# Designing a minibinder against KaiB

The target is the circadian clock protein KaiB from Selenomonadales.

Target sequence: MDELANVDYDYDQAATDPVNKYVLQLYIAGSTPRSQRAVINVQKICRESLTNFYELQVIDIFQQPFLAKAEQIFAVPTLIKKLPIPKRLFIGDMSDTETILASLE

Starting binder sequence: SEVFKLYELMGKLDIFLDSDEEEKKKILSKKDGKLIIEAYKLYKKIKKVLNNGTEEEKEEIEKELVKLKKKVANQ

The two are predicted to dock like this:
């Protein structure tokens, strides 16, 4: 594992994994319509465009408020690409999947 | 708590953004309509700055966010 993969990755072994993964977090506000669409849209992006090279965590700001506070989440839904660098943020229901995918690179 | 009040406002803004014009008018006519408008204005600024903002723009947004958090805490 190189040092970039180790910064936001995990504590176990990534040094022998030759493939860097997308590390994504999607912050939502419960089950609002836009939050529901954002989950569906991001899952579709991951499955169709990132295949098996991603980790996605869906975080409800009411269930995990300290995680949302630590990331300074100020709008929902918000998608954060933590890896690969640079960090990118997207706000909305993620319906413009082509624009998002182009920016994930 | 203060954090949950802010997140509650964020949820109301999310619903507002998804509403048609008639429902938006109804939402804005309620007690917290002014607070939702302030949140909407800040939301638009945040979207413009998100990945490509200058340090000055980010500092201004942070100051506005602190002010909004205080208003939310005071109801």
């Amino acid at each position: 594992m190189d040092e970039l993969a180790n910064v936001d990755y995990d504590y176990d072994q990534a040094a022998t994994d030759p493939v860097n993964k997308y590390v994504l977090q999607l912050y939502i506000a419960g089950s609002t319509p836009r939050s529901q669409r954002a989950v569906i849209n991001v899952q579709k992006i991951c499955r169709e465009s990132l295949t098996n090279f991603y980790e996605l965590q869906v975080i409800d700001i009411f269930q995990q408020p300290f995680l949302a506070k630590a990331e300074q989440i100020f709008a929902v839904p918000t998608l954060i690409k933590k890896l690969p660098i640079p960090k990118r943020l997207f706000i909305g229901d993620m319906s413009d999947t082509e624009t998002i995918l182009a920016s994930l690179e | 708590s203060e954090v949950f009040k802010l997140y509650e406002l964020m949820g109301k803004l999310d619903i507002f953004l998804d509403s048609d014009e008639e429902e938006k008018k109804k939402i804005l006519s309620k007690k917290d309509g002014k607070l939702i408008i302030e949140a909407y204005k800040l939301y638009k600024k945040i979207k413009k700055v998100l990945n490509n903002g200058t340090e000055e723009e980010k500092e201004e947004i942070e100051k506005e966010l602190v002010k909004l958090k205080k208003k939310v805490a005071n109801q």

All structures and changes in binding described here come from prediction, and none from measurement.

## Helix 1 and the region around target R34

The D14Y/L50V variant is predicted to lose much of its affinity relative to the template, meaning the best design so far (here the starting binder). In the template, D14 on helix 1 hydrogen-bonds to target T32, touches V76 and forms a salt bridge with R34, while the binder's loop residue L50 lies against target L89, F90 and I91. The candidate cannot be placed reliably on the target. Tyrosine removes the charge and adds bulk, which may be the cause, but valine's shorter reach could also contribute.

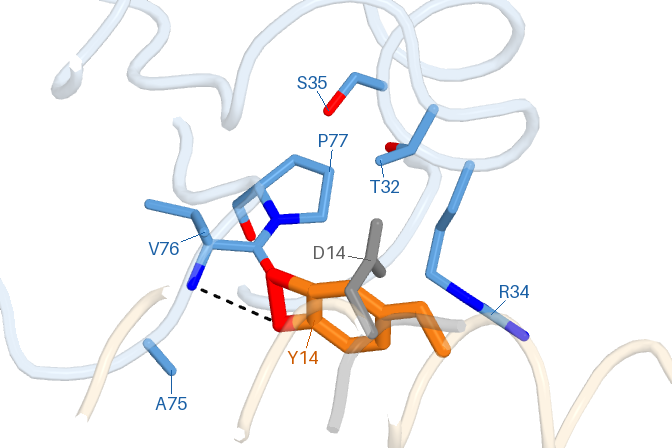
D14Y near target T32, R34 and V76, with the old side chain gray, the new one orange and target residues blue. Throughout, dashed lines are the polar contacts of just the one model drawn; the text counts only contacts that most of the models share.

With M10F/D18F, the complex is predicted to form far less readily. The template's M10 lies along target I73, F74, A75 and V76, and its D18 touches target R34 and pairs with the charge of R37. No dependable binding mode emerges. A rigid ring may fit poorly where flexible methionine sat, and phenylalanine cannot replace the salt bridge.

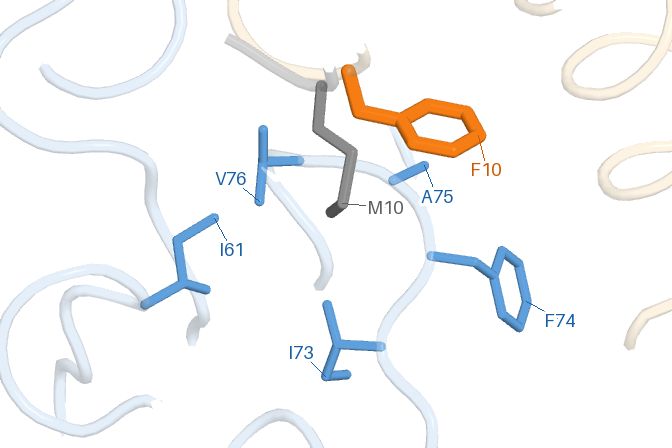
M10F laid onto the earlier design's pose, beside target I73, F74, A75 and V76.

In predicted binding, L17R/D18E makes the binder far inferior to the template. Both original residues rest against target R34, and the candidate's position on the target is uncertain. Glutamate keeps the negative charge, though with a longer reach. Arginine brings a positive charge close to target R34 and R37, so repulsion is a plausible explanation.

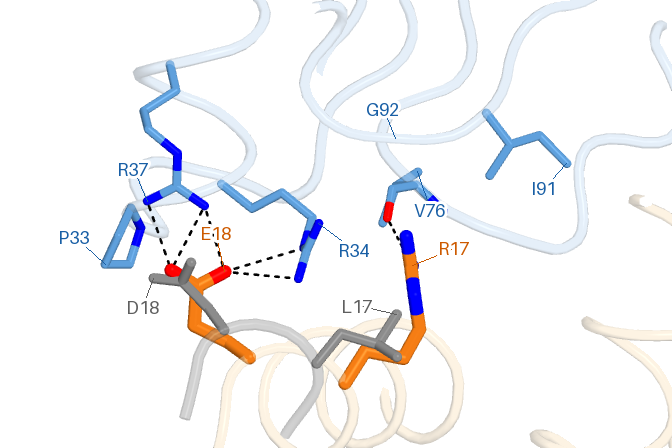
L17R and D18E near target P33, R34 and R37.

Introduce M10W/D14Y and the result is a steep decline in predicted binding. Again there is no trustworthy model of the complex. These binder positions lie a helical turn apart and both originally touch target V76, so two large rings may crowd that surface. The salt bridge from D14 to target R34 is also no longer possible.

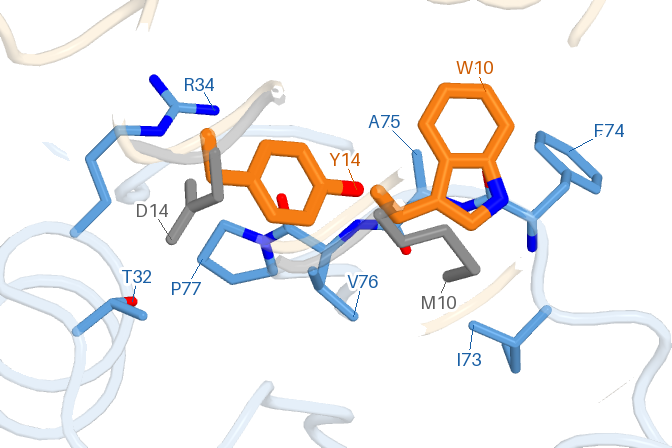
M10W and D14Y laid onto the earlier design's pose, near target T32, R34, F74 and V76.

When Y7F/L17E is introduced into the template, predicted binding is greatly weakened. Binder F7 keeps tyrosine's contacts with target I61, F62, P65 and A68, but without the hydroxyl it loses the hydrogen bonds to the backbone of P65 and K69. Binder E17 still touches target R34, yet forms no salt bridge despite its opposite charge. Either the missing hydroxyl or the loss of a nonpolar side chain at 17 could be responsible.

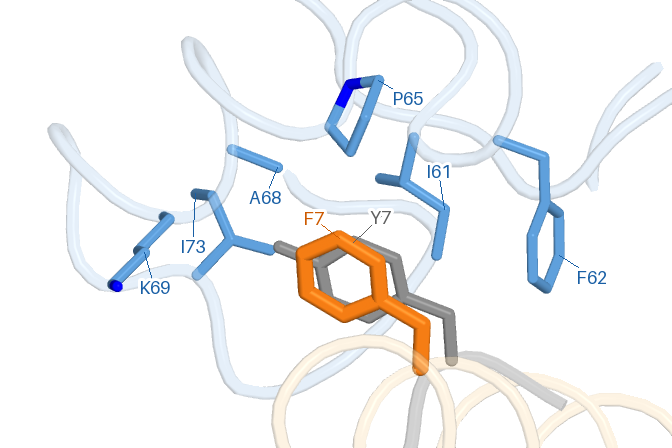
Y7F among target I61, F62, P65, A68 and K69.

For L17R/I46Q, the binder's modelled hold on the target is much looser. In the template, L17 touches target R34, and I46 on helix 3 touches target F74. The candidate has no well-defined placement. This second large loss with L17R fits the idea of repulsion from R34, although a polar glutamine may also be a poor partner for the F74 ring.

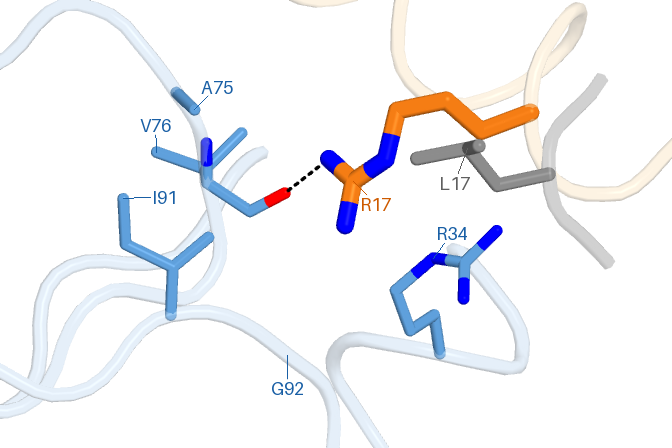
L17R near target R34, V76 and I91.

## Along helix 1

The F4L/D14E variant is expected to keep about the template's affinity. Binder L4 retains target P65 but loses F62, which binder E8 now touches. Binder E14 gives up the salt bridge to target R34 while staying against it, keeps the hydrogen bond to T32, and adds hydrogen bonding to S35 and a contact with P77. The contacts of binder M10 with target V76 and binder L17 with target R34 disappear, so gains and losses may cancel.

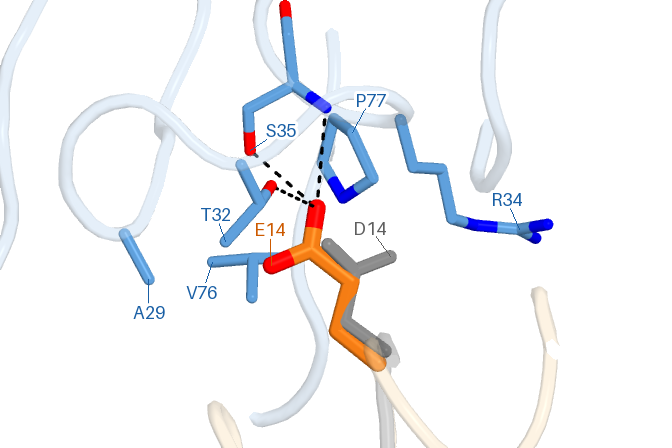
D14E among target T32, R34, S35, V76 and P77.

With Y7L/D14S, the complex is predicted to form about as readily as before. Binder L7 still meets target I61, F62 and P65, but loses A68 and the backbone hydrogen bonds. Binder S14 trades aspartate's contacts for a hydrogen bond to the backbone of target V76, while F4 and M10 shed some of theirs. Neither the hydroxyl at 7 nor the salt bridge at 14 appears indispensable, which shifts some suspicion for the Y7F/L17E result toward L17E.

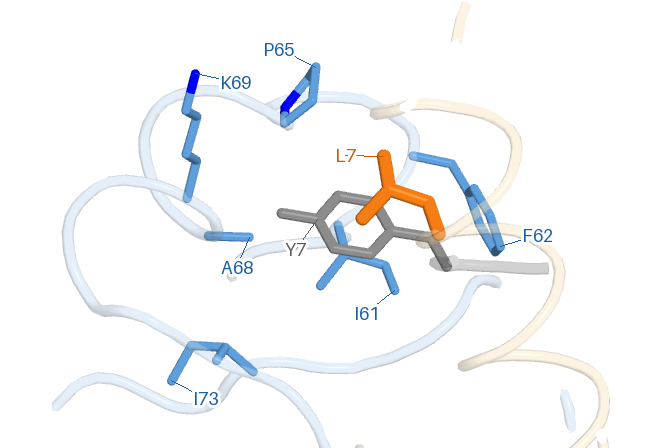
Y7L beside target I61, F62, P65 and A68.

In predicted binding, F16Y/L35E leaves the binder on par with the template. Neither position, on helices 1 and 3 respectively, makes lasting contact with the target before or after substitution, which probably explains the tolerance. Elsewhere, binder I15 gains target T32 and binder F4 loses target F62.

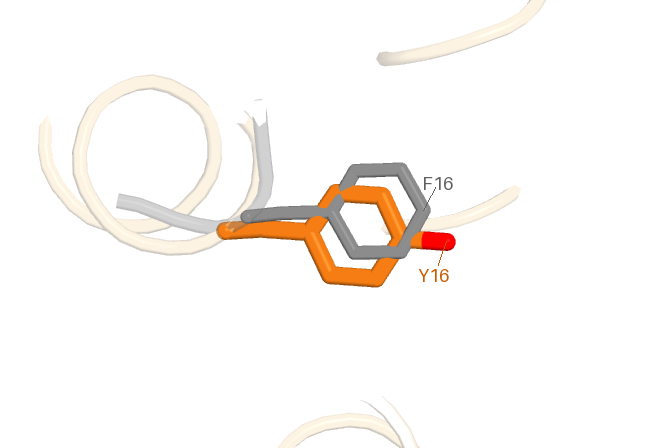
F16Y, with no target residue close enough to be drawn.

Introduce M10L/D14R and predicted binding declines sharply. The candidate cannot be positioned with confidence. Leucine keeps position 10 nonpolar, whereas arginine reverses the charge that paired with target R34 and adds length. Since glutamate and serine at 14 appear in tolerated candidates, D14R is the likelier cause.

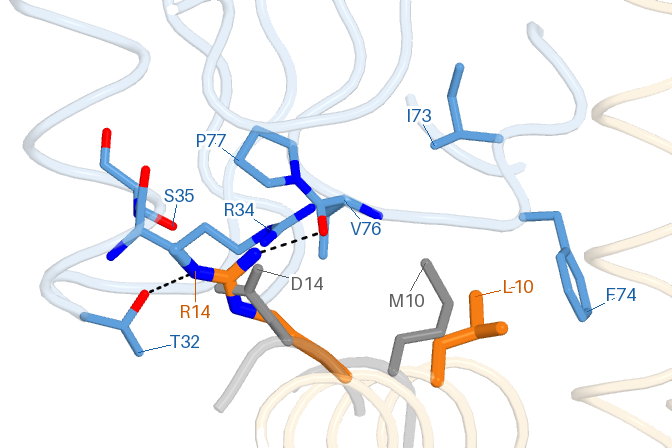
M10L and D14R near target T32, R34, F74 and V76.

## The edge near target R34 and the strand at I91

When L17V/K47E is introduced, predicted binding is essentially unchanged. Binder V17 preserves the contact with target R34, suggesting that a somewhat smaller nonpolar group can cover the arginine's carbon chain. On helix 3, E47 loses the contact that lysine made with target I91, while binder I15 picks up target T32.

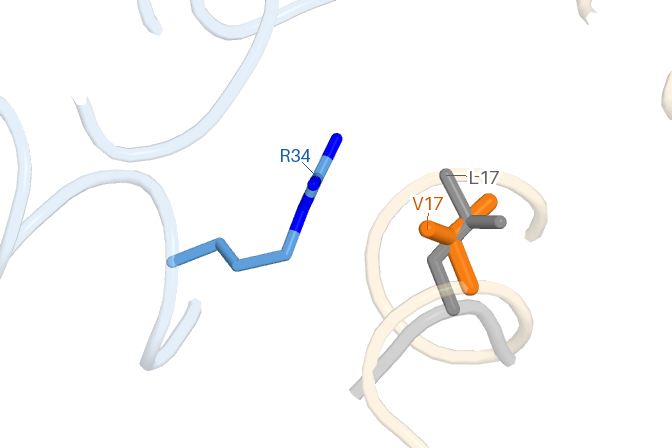
L17V beside target R34.

For D18F/L50A, the modelled hold on the target is far looser. Binder F18 lies against target P33, R34 and R37, but the salt bridge is gone. Binder A50 only grazes target L89 and I91 and no longer reaches F90. Binder Y43 gains a hydrogen bond to target R34, while Y7 loses its bond to the target's P65 backbone and D14 loses target V76. The missing charge at 18 may matter, but its effect cannot be separated here from the smaller loop residue.

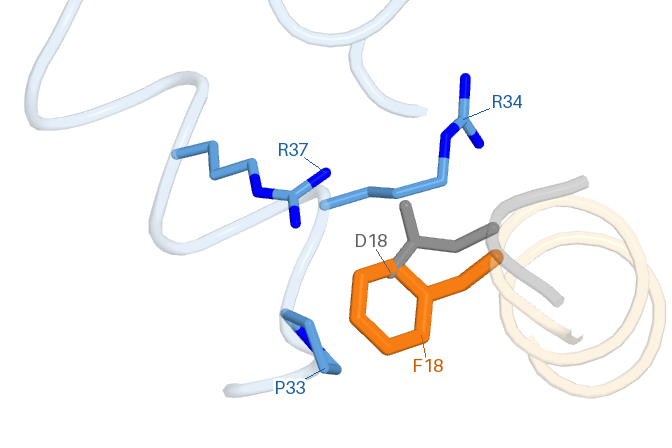
D18F against target P33, R34 and R37.

The L17A/K47D variant is predicted to suffer a large loss of affinity. Binder A17 scarcely reaches target R34 and D47 scarcely reaches target I91, although binder D14 gains a hydrogen bond to target S35. K47E gave up the I91 contact in a tolerated candidate, so alanine may simply be too small at 17. Aspartate's poor fit to helices is another possibility.

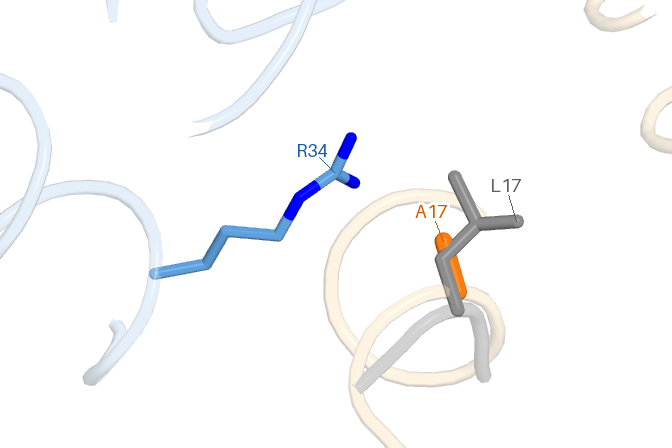
L17A beside target R34.

## Helix 1 and the surfaces at target P65, F74 and R37

With V3I/M10L, the complex is predicted to form more readily, and this candidate becomes the template. Where valine only brushed target P65 and K69, binder I3 rests against K69. Binder L10 keeps only target F74 from methionine's partners. Binder F4 shifts from target F62 to F66, I15 gains target T32, and Y43 hydrogen-bonds to target R34. Meanwhile, binder Y7 loses its bond to the target's P65 backbone and I46 leaves target F74.

The binder may be settling into a better overall fit, though neither substitution can be credited alone. The result also supports D14R as the problem in M10L/D14R.

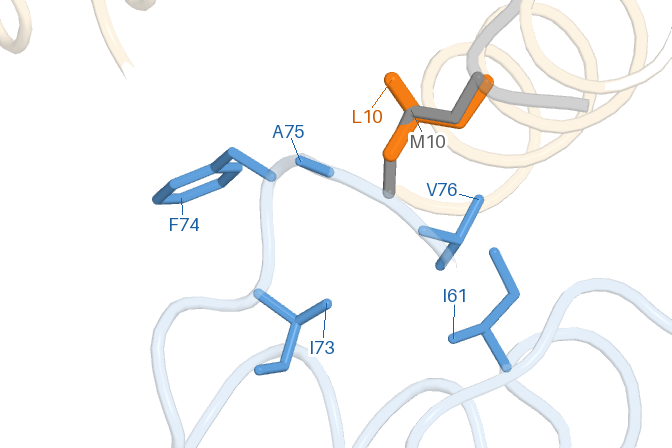
M10L near target I73, F74, A75 and V76.

In predicted binding, D18Q/L50I makes the binder much inferior to the new template. Binder Q18 touches target P33 and R34 and hydrogen-bonds to the R34 backbone, but has no salt bridge to R37. Binder I50 reaches only target L89. The contacts recently gained by binder F4, I15 and Y43 vanish, while those lost by Y7 and I46 return. A neutral amide may be a poor substitute for aspartate here, though the branched isoleucine could also disturb the loop.

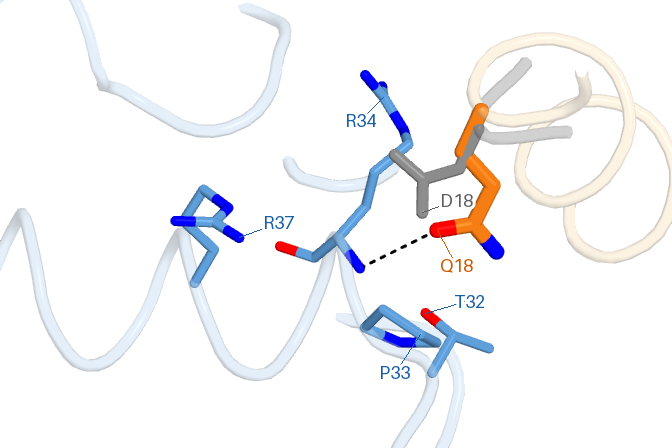
D18Q near target T32, P33, R34 and R37.

Introduce Y7R/L65I and there is a large drop in predicted binding. Binder R7 touches target I61 and F62 and hydrogen-bonds to the F62 backbone, but loses P65, A68 and the bond to K69. On helix 4, binder I65 keeps leucine's contact with target F74, and binder I3 gains target F66. The larger change in contacts is at position 7, suggesting that a charged side chain suits this mostly nonpolar patch poorly.

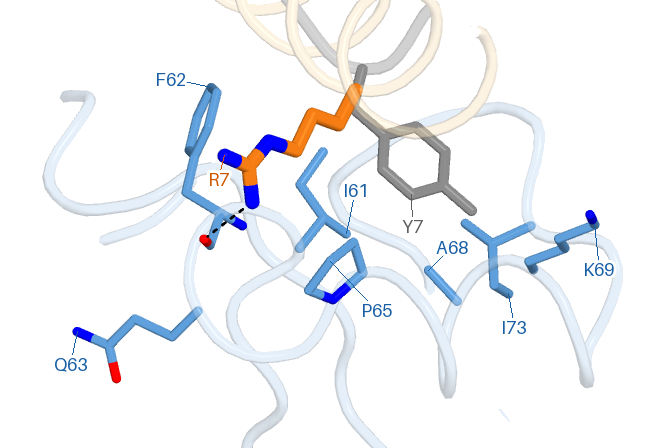
Y7R among target I61, F62, P65, A68 and K69.

When F4I/V66A is introduced, predicted binding is improved, and the candidate takes over as the template with V3I/M10L retained. Binder I4 keeps target P65 and loses F66, which binder I3 now touches. Binder Y7 gains a hydrogen bond to the backbone of target I73, and I46 returns to target F74. Binder position 66, on helix 4, has no persistent target contact in either form. The smaller residue at 4 may let helix 1 sit better, but an indirect effect of V66A is possible too.

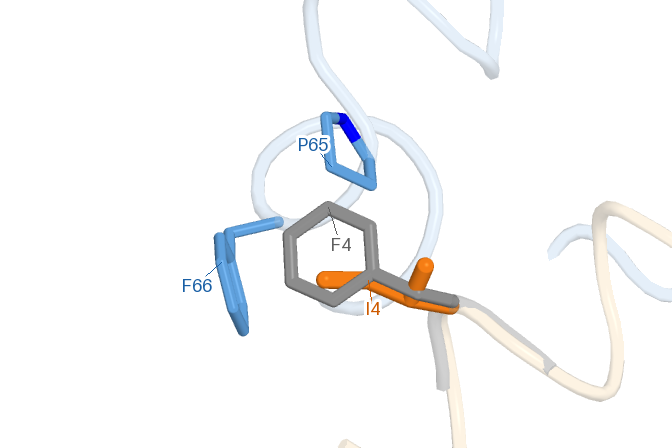
F4I beside target P65 and F66.

## Helix 3 and the adjoining loop

For I15L/Y43W, the modelled hold on the target is looser. Binder L15 touches target T32 just as isoleucine did. Binder W43 keeps target I91 but loses A75 and the hydrogen bond to R34. Binder N51 also loses its packing against target L89, and the binder's K69 leaves target F74. Tryptophan, bulkier and lacking the hydroxyl, seems the more likely cause.

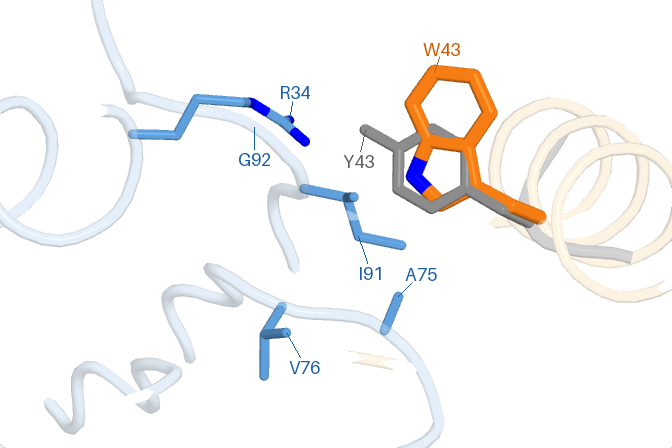
Y43W near target R34, A75 and I91.

The Y40E/L50A variant is predicted to gain affinity, and it becomes the template. Binder position 40, on helix 3, makes no sustained target contact before or after. Binder A50 only skims target L89 and I91, giving up leucine's fuller contact with L89, F90 and I91, while binder D14 sits closer against target T32. These contacts do not readily explain the gain. Alanine at 50 is acceptable in this setting, which points toward D18F in the earlier D18F/L50A loss, although the template has changed since then.

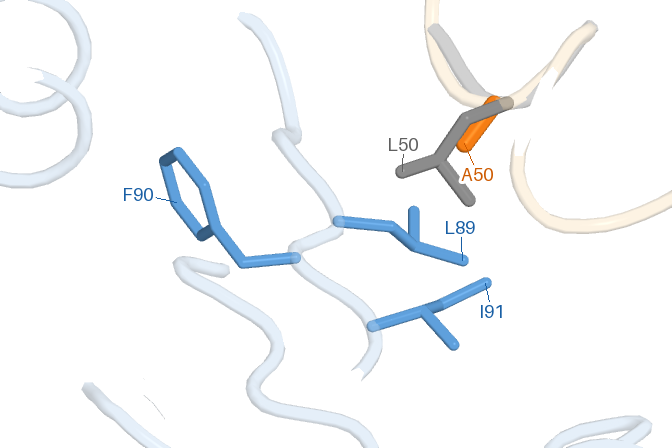
L50A beside target L89, F90 and I91.

## The interface as a whole

The best design overall is this last template, carrying V3I/F4I/M10L/Y40E/L50A/V66A. It is predicted to bind far better than the starting binder, and its interface is modelled with confidence.

Final binder sequence: SEIIKLYELLGKLDIFLDSDEEEKKKILSKKDGKLIIEAEKLYKKIKKVANNGTEEEKEEIEKELAKLKKKVANQ

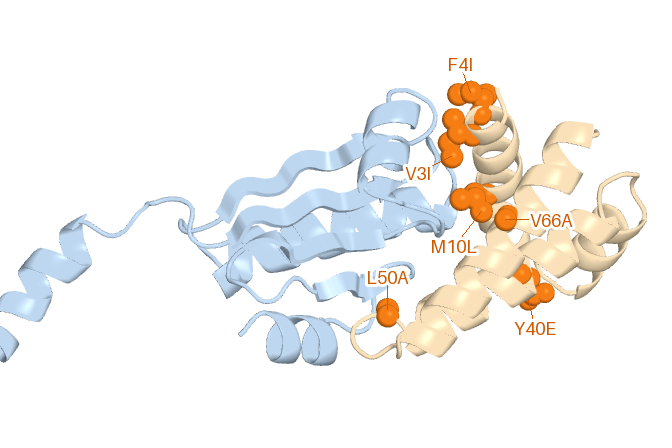
The final complex, with the target pale blue, the binder pale orange and side chains that differ from the start as orange spheres.

Because substitutions come in pairs, preferences at single positions remain inferences. At the start of helix 1, the predictions favor aliphatic side chains, with binder I3 against target F66 and K69 and binder I4 against target P65. Binder Y7 covers target I61, P65 and A68 and hydrogen-bonds to the nearby backbone. Leucine can be tolerated there, whereas the phenylalanine and arginine candidates fare badly.

Target F74 is surrounded by binder L6, L10, I46, L65 and the side chain of K69, and the predictions favor keeping that setting largely nonpolar. Leucine or methionine suits position 10, where aromatic rings appear only in candidates with large predicted losses.

Around target R34 and R37, the predictions favor aspartate at binder positions 14 and 18, with leucine or valine at 17. Position 14 also accepts glutamate or serine, but tyrosine and arginine are best avoided, as are charged residues and alanine at 17. Every candidate that replaces D18 is predicted to bind much worse, even with glutamate.

Toward the target's strand, the predictions favor tyrosine over tryptophan at binder position 43, where it links target R34, A75 and I91. Binder K47 and N51 hydrogen-bond to the backbone of target I91 and L89 respectively, though K47 appears replaceable by glutamate. Position 50 need not be large: alanine is present in the best design, while the branched valine and isoleucine appear only in candidates predicted to bind far worse.